Designing a minibinder against ribonuclease P protein

A tyrosine on a helix, surrounded by arginines and lysines, marks this site on the ribonuclease P protein component of an Armatimonadota bacterium. All structures and binding outcomes here are computed, and none is measured.

The target: MLPAQLRLKRRSEFGRVYSKGRSYATDLIVVYVLPGRADGTTKIGFSVGKKLGGAVARNRVRRVLQEAAAPFAAKMKAGYSIVVAARAKAGQASFAAISAALGEAFSKLGVLNAGNS

The starting binder, 72 residues long: QEFSEEELAERAAELARALEEEGMDNADIVEEILDELGYDVFDPTRSKSAYSSEVLENIMLLAFGDEDAEDE

In silico complex, binder last:
Amino acid sequence: MLPAQLRLKRRSEFGRVYSKGRSYATDLIVVYVLPGRADGTTKIGFSVGKKLGGAVARNRVRRVLQEAAAPFAAKMKAGYSIVVAARAKAGQASFAAISAALGEAFSKLGVLNAGNS
Amino acid sequence: QEFSEEELAERAAELARALEEEGMDNADIVEEILDELGYDVFDPTRSKSAYSSEVLENIMLLAFGDEDAEDE
Repeated sequence: MLPAQLRLKRRSEFGRVYSKGRSYATDLIVVYVLPGRADGTTKIGFSVGKKLGGAVARNRVRRVLQEAAAPFAAKMKAGYSIVVAARAKAGQASFAAISAALGEAFSKLGVLNAGNS
Repeated sequence: QEFSEEELAERAAELARALEEEGMDNADIVEEILDELGYDVFDPTRSKSAYSSEVLENIMLLAFGDEDAEDE
């Protein structure tokens, strides 16, 4: 589970990330990234559109996204505001497919550290 | 009918209050507001908003820029 201090929470921050951030889309998700956080930290937020279903279905997908994103948090470069937005197909996707999509998007957007030393 | 950025921000804040009453998370609230403004968060390459990214950012800052605490 992604710790609360790593979660993007403020409406103004979501607005900035969605409007100004770089994005990468797969058939399951869209990931937005915006560098330059004043506090130097990286924070991740999650959005699940109404097209995925009712509140129960959306909360289930949000929890899956949070769980899939948590291992990547330790590998993130500093200073990014990140939003993971679940597209409709994510509601029927396996955890492995979502994890793979996140890895692809984070890698393509250049927000992962090299990792190995 | 065209609205000023300030009028759009007031409308966004009103929508945010309604969605918050429905129990919606902030990420989803902002996404719904952007959708109302014509920006498709789930397909940004095909969004047809009449408003530039700078205008959208200004609307969000006017509506929500003073949020200092989130304790719910």

That tyrosine is target Y18. Each step makes one or more swaps in the binder and compares the result with the template, the best design so far.

1. Could you say whether the binder is predicted to attach better after V41E? No, far less well. In the template, loop residue V41 packs against target Y18 and Y32, and its backbone hydrogen-bonds to Y32. The variant has no reliable pose, so its contacts are unknown. A charged carboxylate probably suits this aromatic patch poorly. The template stays.

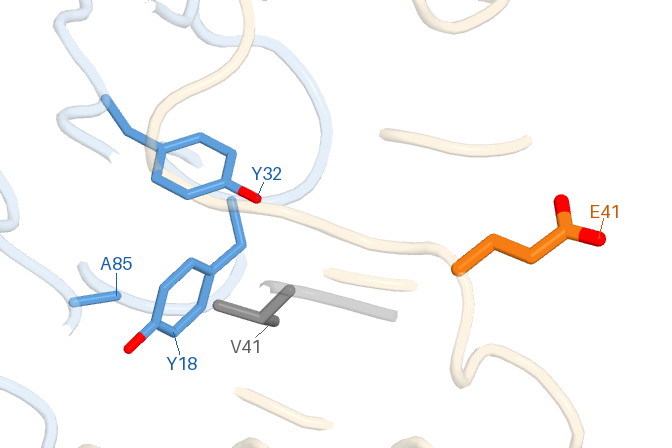
V41E laid onto the earlier design's pose near target Y18, Y32 and A85, with the old side chain gray, the new one orange and target residues blue. Each close-up shows one of several predicted models, with close polar atoms joined by dashes; only those that persist from model to model count as bonds in the text.

2. Would E32Q with L61E help or hurt the modelled interaction? Neither, really. In helix 2, Q32 hydrogen-bonds to target K50, where E32 only packed. In helix 3, E61 forms a salt bridge with target R16, which L61 hardly reached. However, binder E57 loses its bridge to R16, and binder Y39 its bond to the target Y18 backbone. Neither swap is kept.

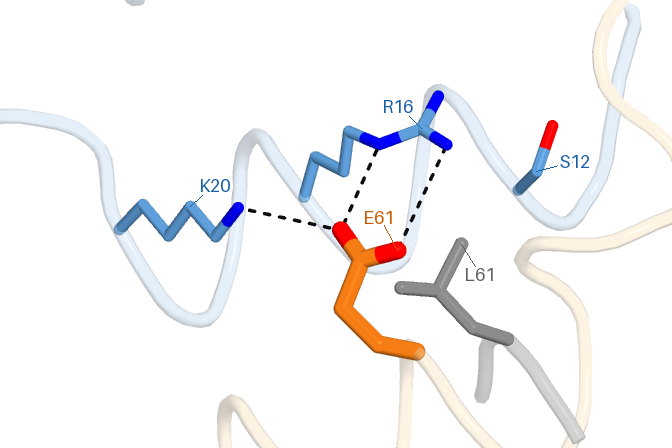
L61E beside target S12, R16 and K20.

3. Does L61E alone improve predicted binding? No, it is roughly neutral. Again E61 pairs with target R16 while binder E57 lets go, and binder E31 also slips off target Y18. The arginine seems to be changing partners, with no net benefit. The template is unchanged.

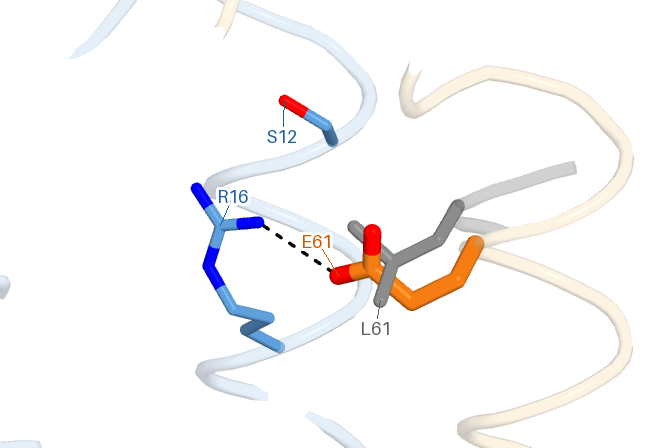
L61E with target S12 and R16.

4. What do L19F and E20D, both in helix 1, do to computed affinity? They leave it about where it was. F19 only grazes target K50, as the leucine did, and the shorter D20 keeps the salt bridge with target R11. Neither is carried forward.

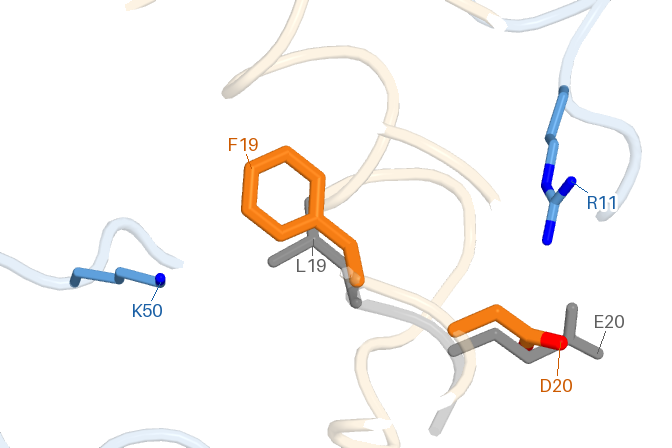
L19F and E20D with target R11 and K50.

5. Is the variant with A27E and E67W expected to bind worse? Yes, worse. A27, in helix 2, nestles against target F14 and S47, with a backbone hydrogen bond to target Y18. E27 keeps the F14 contact and reaches target F46 and R62, but loses S47 and Y18. In helix 3, W67 gives up a salt bridge with target R11 and merely brushes R10. Either crowding or the lost charge pair could be responsible, and both swaps are dropped.

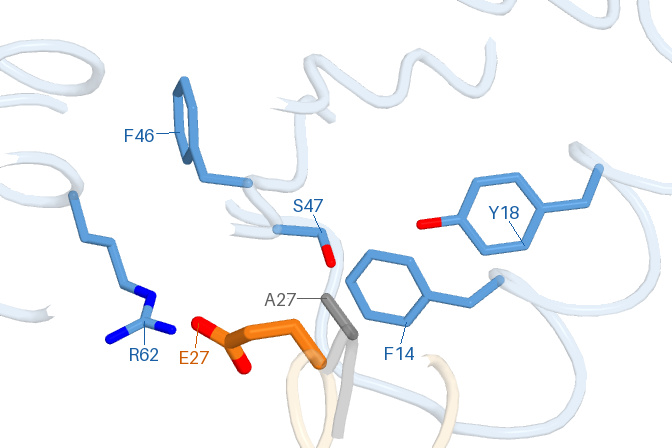
A27E among target F14, Y18, F46, S47 and R62.

6. True or false: F42E with F64Y changes predicted binding very little. False; it deteriorates. Loop residue F42 lies across target G49, A85, A86 and R87, with a backbone hydrogen bond to R87. E42 retains only the packing on R87. In helix 3, Y64 touches target R11 and S12 just as F64 did. The lost nonpolar cover at 42 is the likelier cause, though it is not tested alone. The template stands.

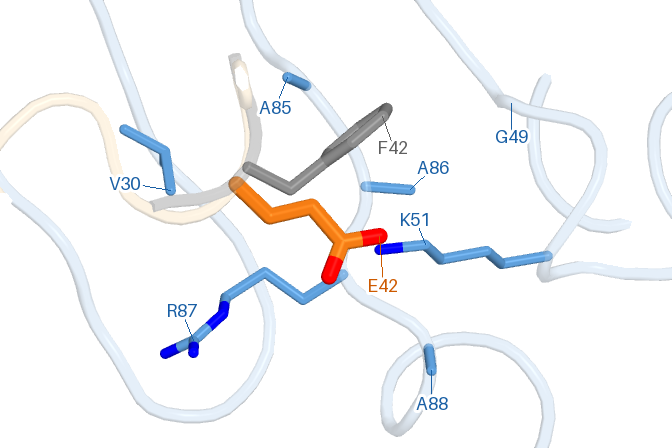
F42E near target G49, A85, A86 and R87.

7. Does the binder attach better in the model after D28E and E57D? No, about as before. D28, in helix 2, hydrogen-bonds to target S47 and the V48 backbone and pairs with R62. The longer E28 loses the hydrogen bonds but bridges to both R58 and R62. D57, in helix 3, still packs on target R16 and K20, but loses the bridge to K20. The pair is not kept.

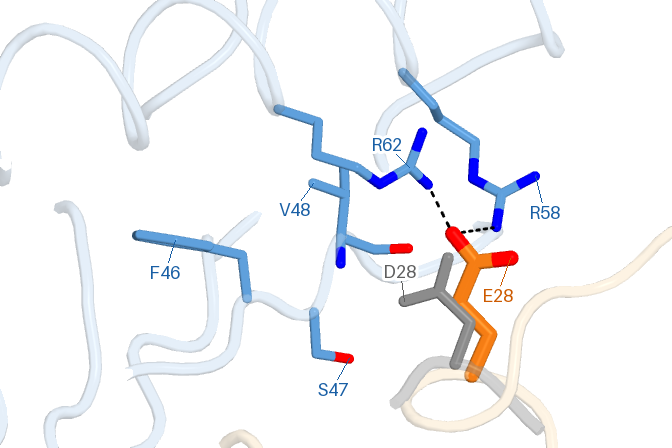
D28E with target F46, S47, V48, R58 and R62.

8. Would E57D by itself help or hurt? It is predicted to help. The contacts do not explain why: D57 again keeps the bridge to target R16 and loses the one to K20, while binder F42 stops packing on target R87. The comparison with step 7 suggests that D28E cancels this gain, perhaps by giving up its hydrogen bonds. E57D enters the template.

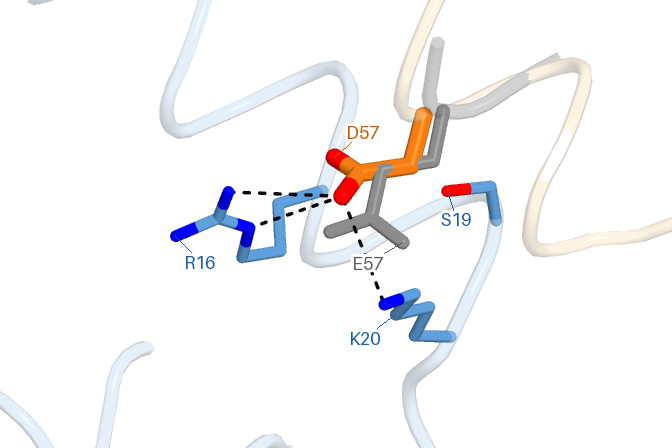
E57D beside target R16, S19 and K20.

9. Does A27L with F42L improve computed binding? No, it makes it far worse. L27 touches target F14 and F46 but loses the alanine's contacts with S47 and Y18, and neighboring binder D28 loses its hydrogen bond to S47. L42 packs on target A85 and R87, leaving G49 and A86 but keeping the backbone bond to R87. Leucine may be too bulky at 27, although this pair cannot settle that. Both are set aside.

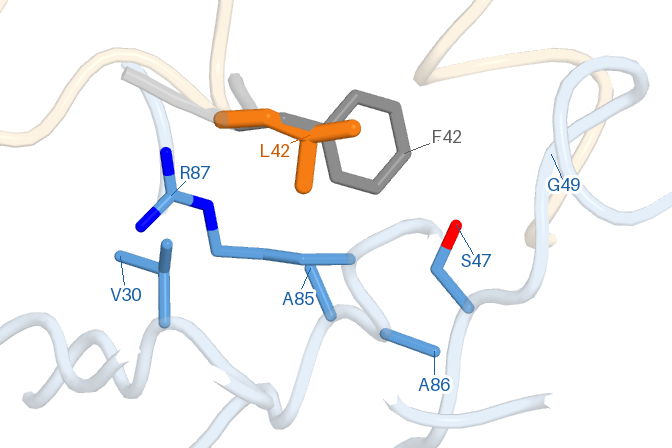
F42L near target S47, G49, A85, A86 and R87.

10. What do L34F and F42L do to predicted affinity? They raise it. In helix 2, L34 packs only on target Y18, whereas the broader F34 ring covers G15, Y18 and S19. L42 makes the same contacts as in step 9. Binder A27 shifts its backbone bond from target Y18 to S47, and binder E31 replaces D28 in bonding to S47. The wider packing at 34 is a plausible cause, but neither swap is isolated. Since L42 is tolerated here, A27L looks the likelier problem in step 9. Both swaps join the template.

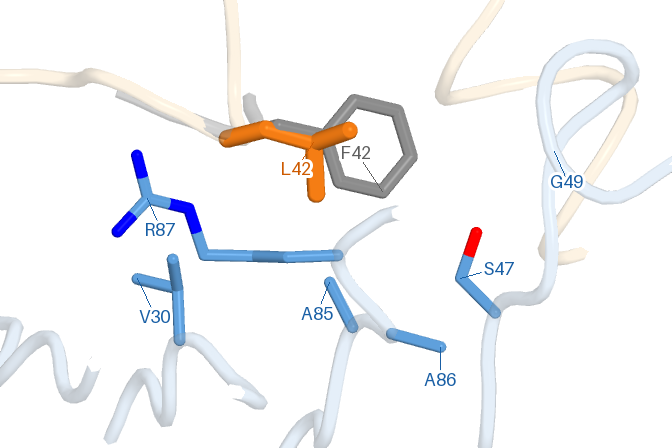
F42L with target V30, S47, G49, A85, A86 and R87.

11. Is the D25E variant expected to bind worse? No, about equally. This loop residue still packs on target R62 but loses its salt bridge there. Elsewhere, binder E54 gains a bridge to target K20, which may compensate. The template keeps D25.

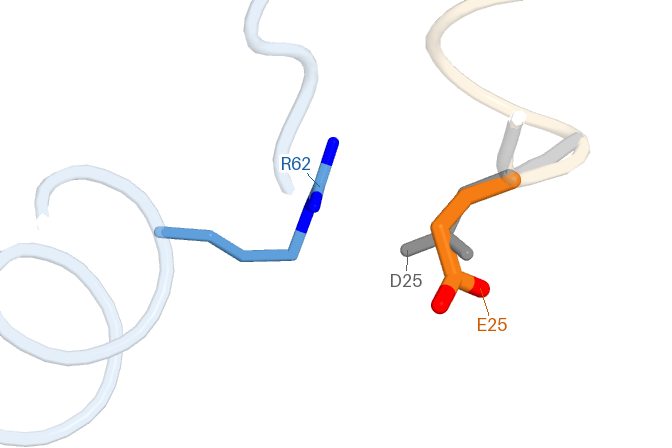
D25E next to target R62.

12. True or false: D35E changes modelled binding very little. True. D35, in helix 2, has no lasting target contact, and the longer E35 only skims target K51, apparently too lightly to matter. The swap is not kept.

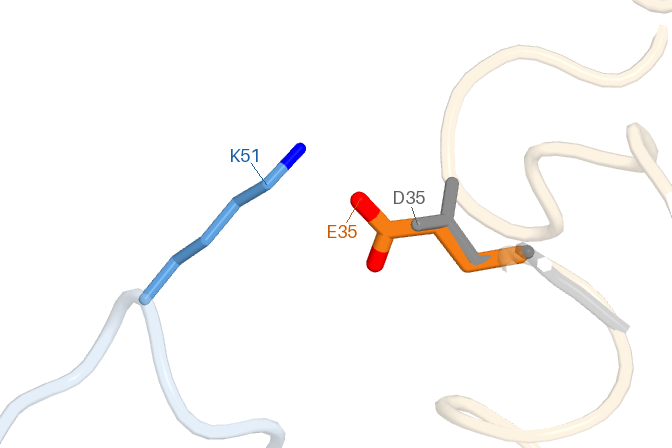
D35E near target K51.

13. Is the binder predicted to attach better after M60K and D68E? No, far less well, and no dependable pose emerges. Both lie in helix 3, where M60 rests on target G15 and D68 hydrogen-bonds to target R10 and S12. Lysine would bring positive charge to an already basic surface, and a longer acid might disturb the hydrogen bonds. Their effects cannot be separated, and the template stays.

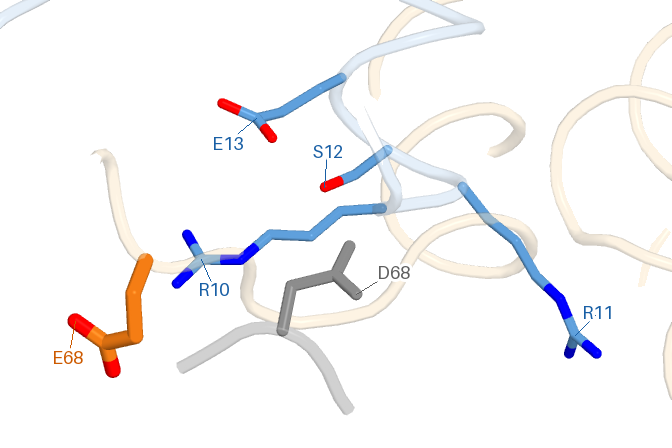
D68E laid onto the earlier design's pose, with target R10, R11, S12 and E13.

14. Would A27L with D28F help or hurt the computed interaction? Hurt, and badly. L27 adds contacts with target G45 and F46 but loses the backbone bond to S47. F28 packs on target G49, K50 and R58, giving up the aspartate's bond to the V48 backbone and its bridges to R58 and R62. The added bulk seems a poor substitute for these polar links. Both swaps are dropped.

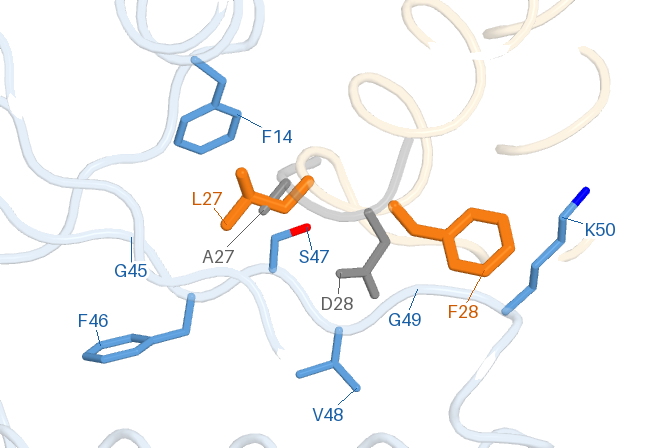
A27L and D28F among target F14, G45, F46, S47, V48, G49 and K50.

15. Does E72Q improve predicted binding? No, it is roughly neutral. This is the binder's C-terminal residue, and it has no persistent target contact as either acid or amide. The template is unchanged.

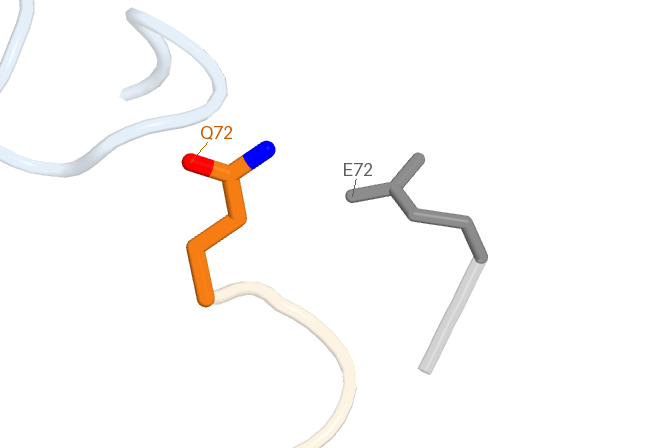
E72Q, with the old binder laid onto the new pose and no target residue close enough to draw.

16. What do D43Q and E72Q together do to computed affinity? They raise it. In the loop, D43 has no stable target contact, and Q43 just reaches target R87. Q72 remains clear of the target. Because E72Q alone is neutral, D43Q probably supplies the gain, though so faint a contact does not explain it. Both are kept.

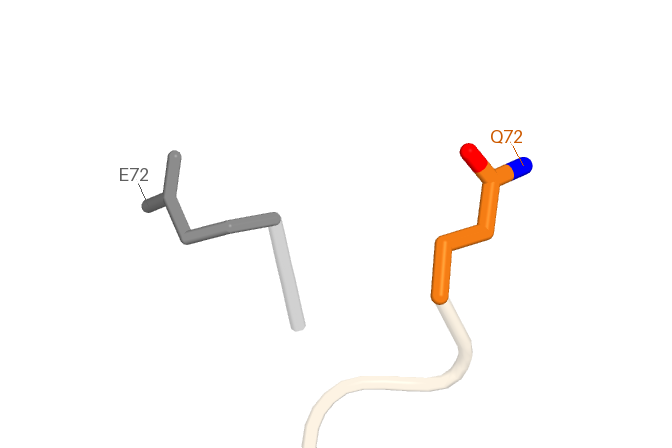
E72Q shown with the old binder laid onto the new pose, again with no target residue near enough to draw.

The best design carries L34F, F42L, D43Q, E57D and E72Q. It has a confidently modelled interface and is predicted to bind far better than the starting binder.

Its sequence: QEFSEEELAERAAELARALEEEGMDNADIVEEIFDELGYDVLQPTRSKSAYSSEVLDNIMLLAFGDEDAEDQ

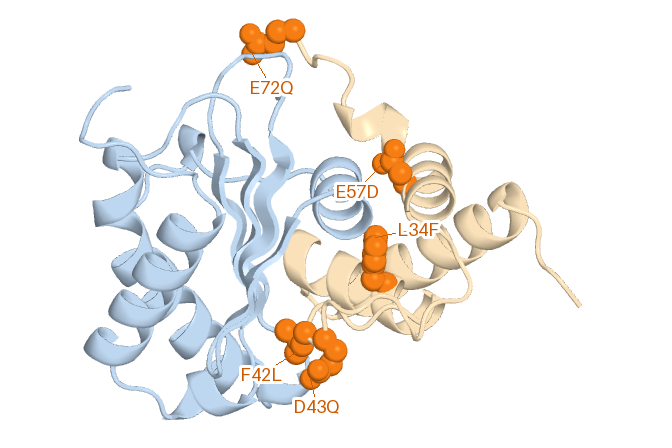
The final complex, with the target pale blue, the binder pale orange and the side chains that differ from the start as orange spheres.

For this target, the predictions favor a nonpolar center with acidic side chains around it. Binder V30, F34 and V41 gather on target Y18, L42 covers target A85 and R87, and M60 rests on target G15. Position 27, against target F14 and S47, appears to need a small side chain, since every variant that enlarges it fares worse, although each carries a second swap.

Around that center, the models favor aspartate at binder 28, facing target V48, R58 and R62, and at 57, facing target R16 and K20. Binder E20 and E67 pair with target R11, and D68 bonds to target R10 and S12. Glutamine appears preferable to aspartate at 43. The predictions argue against an acid at 41 and, less directly, against charge at 42 or 60 and bulk at 27 or 28. Adding an acid at 61, where target R16 already has a partner, brings no predicted gain.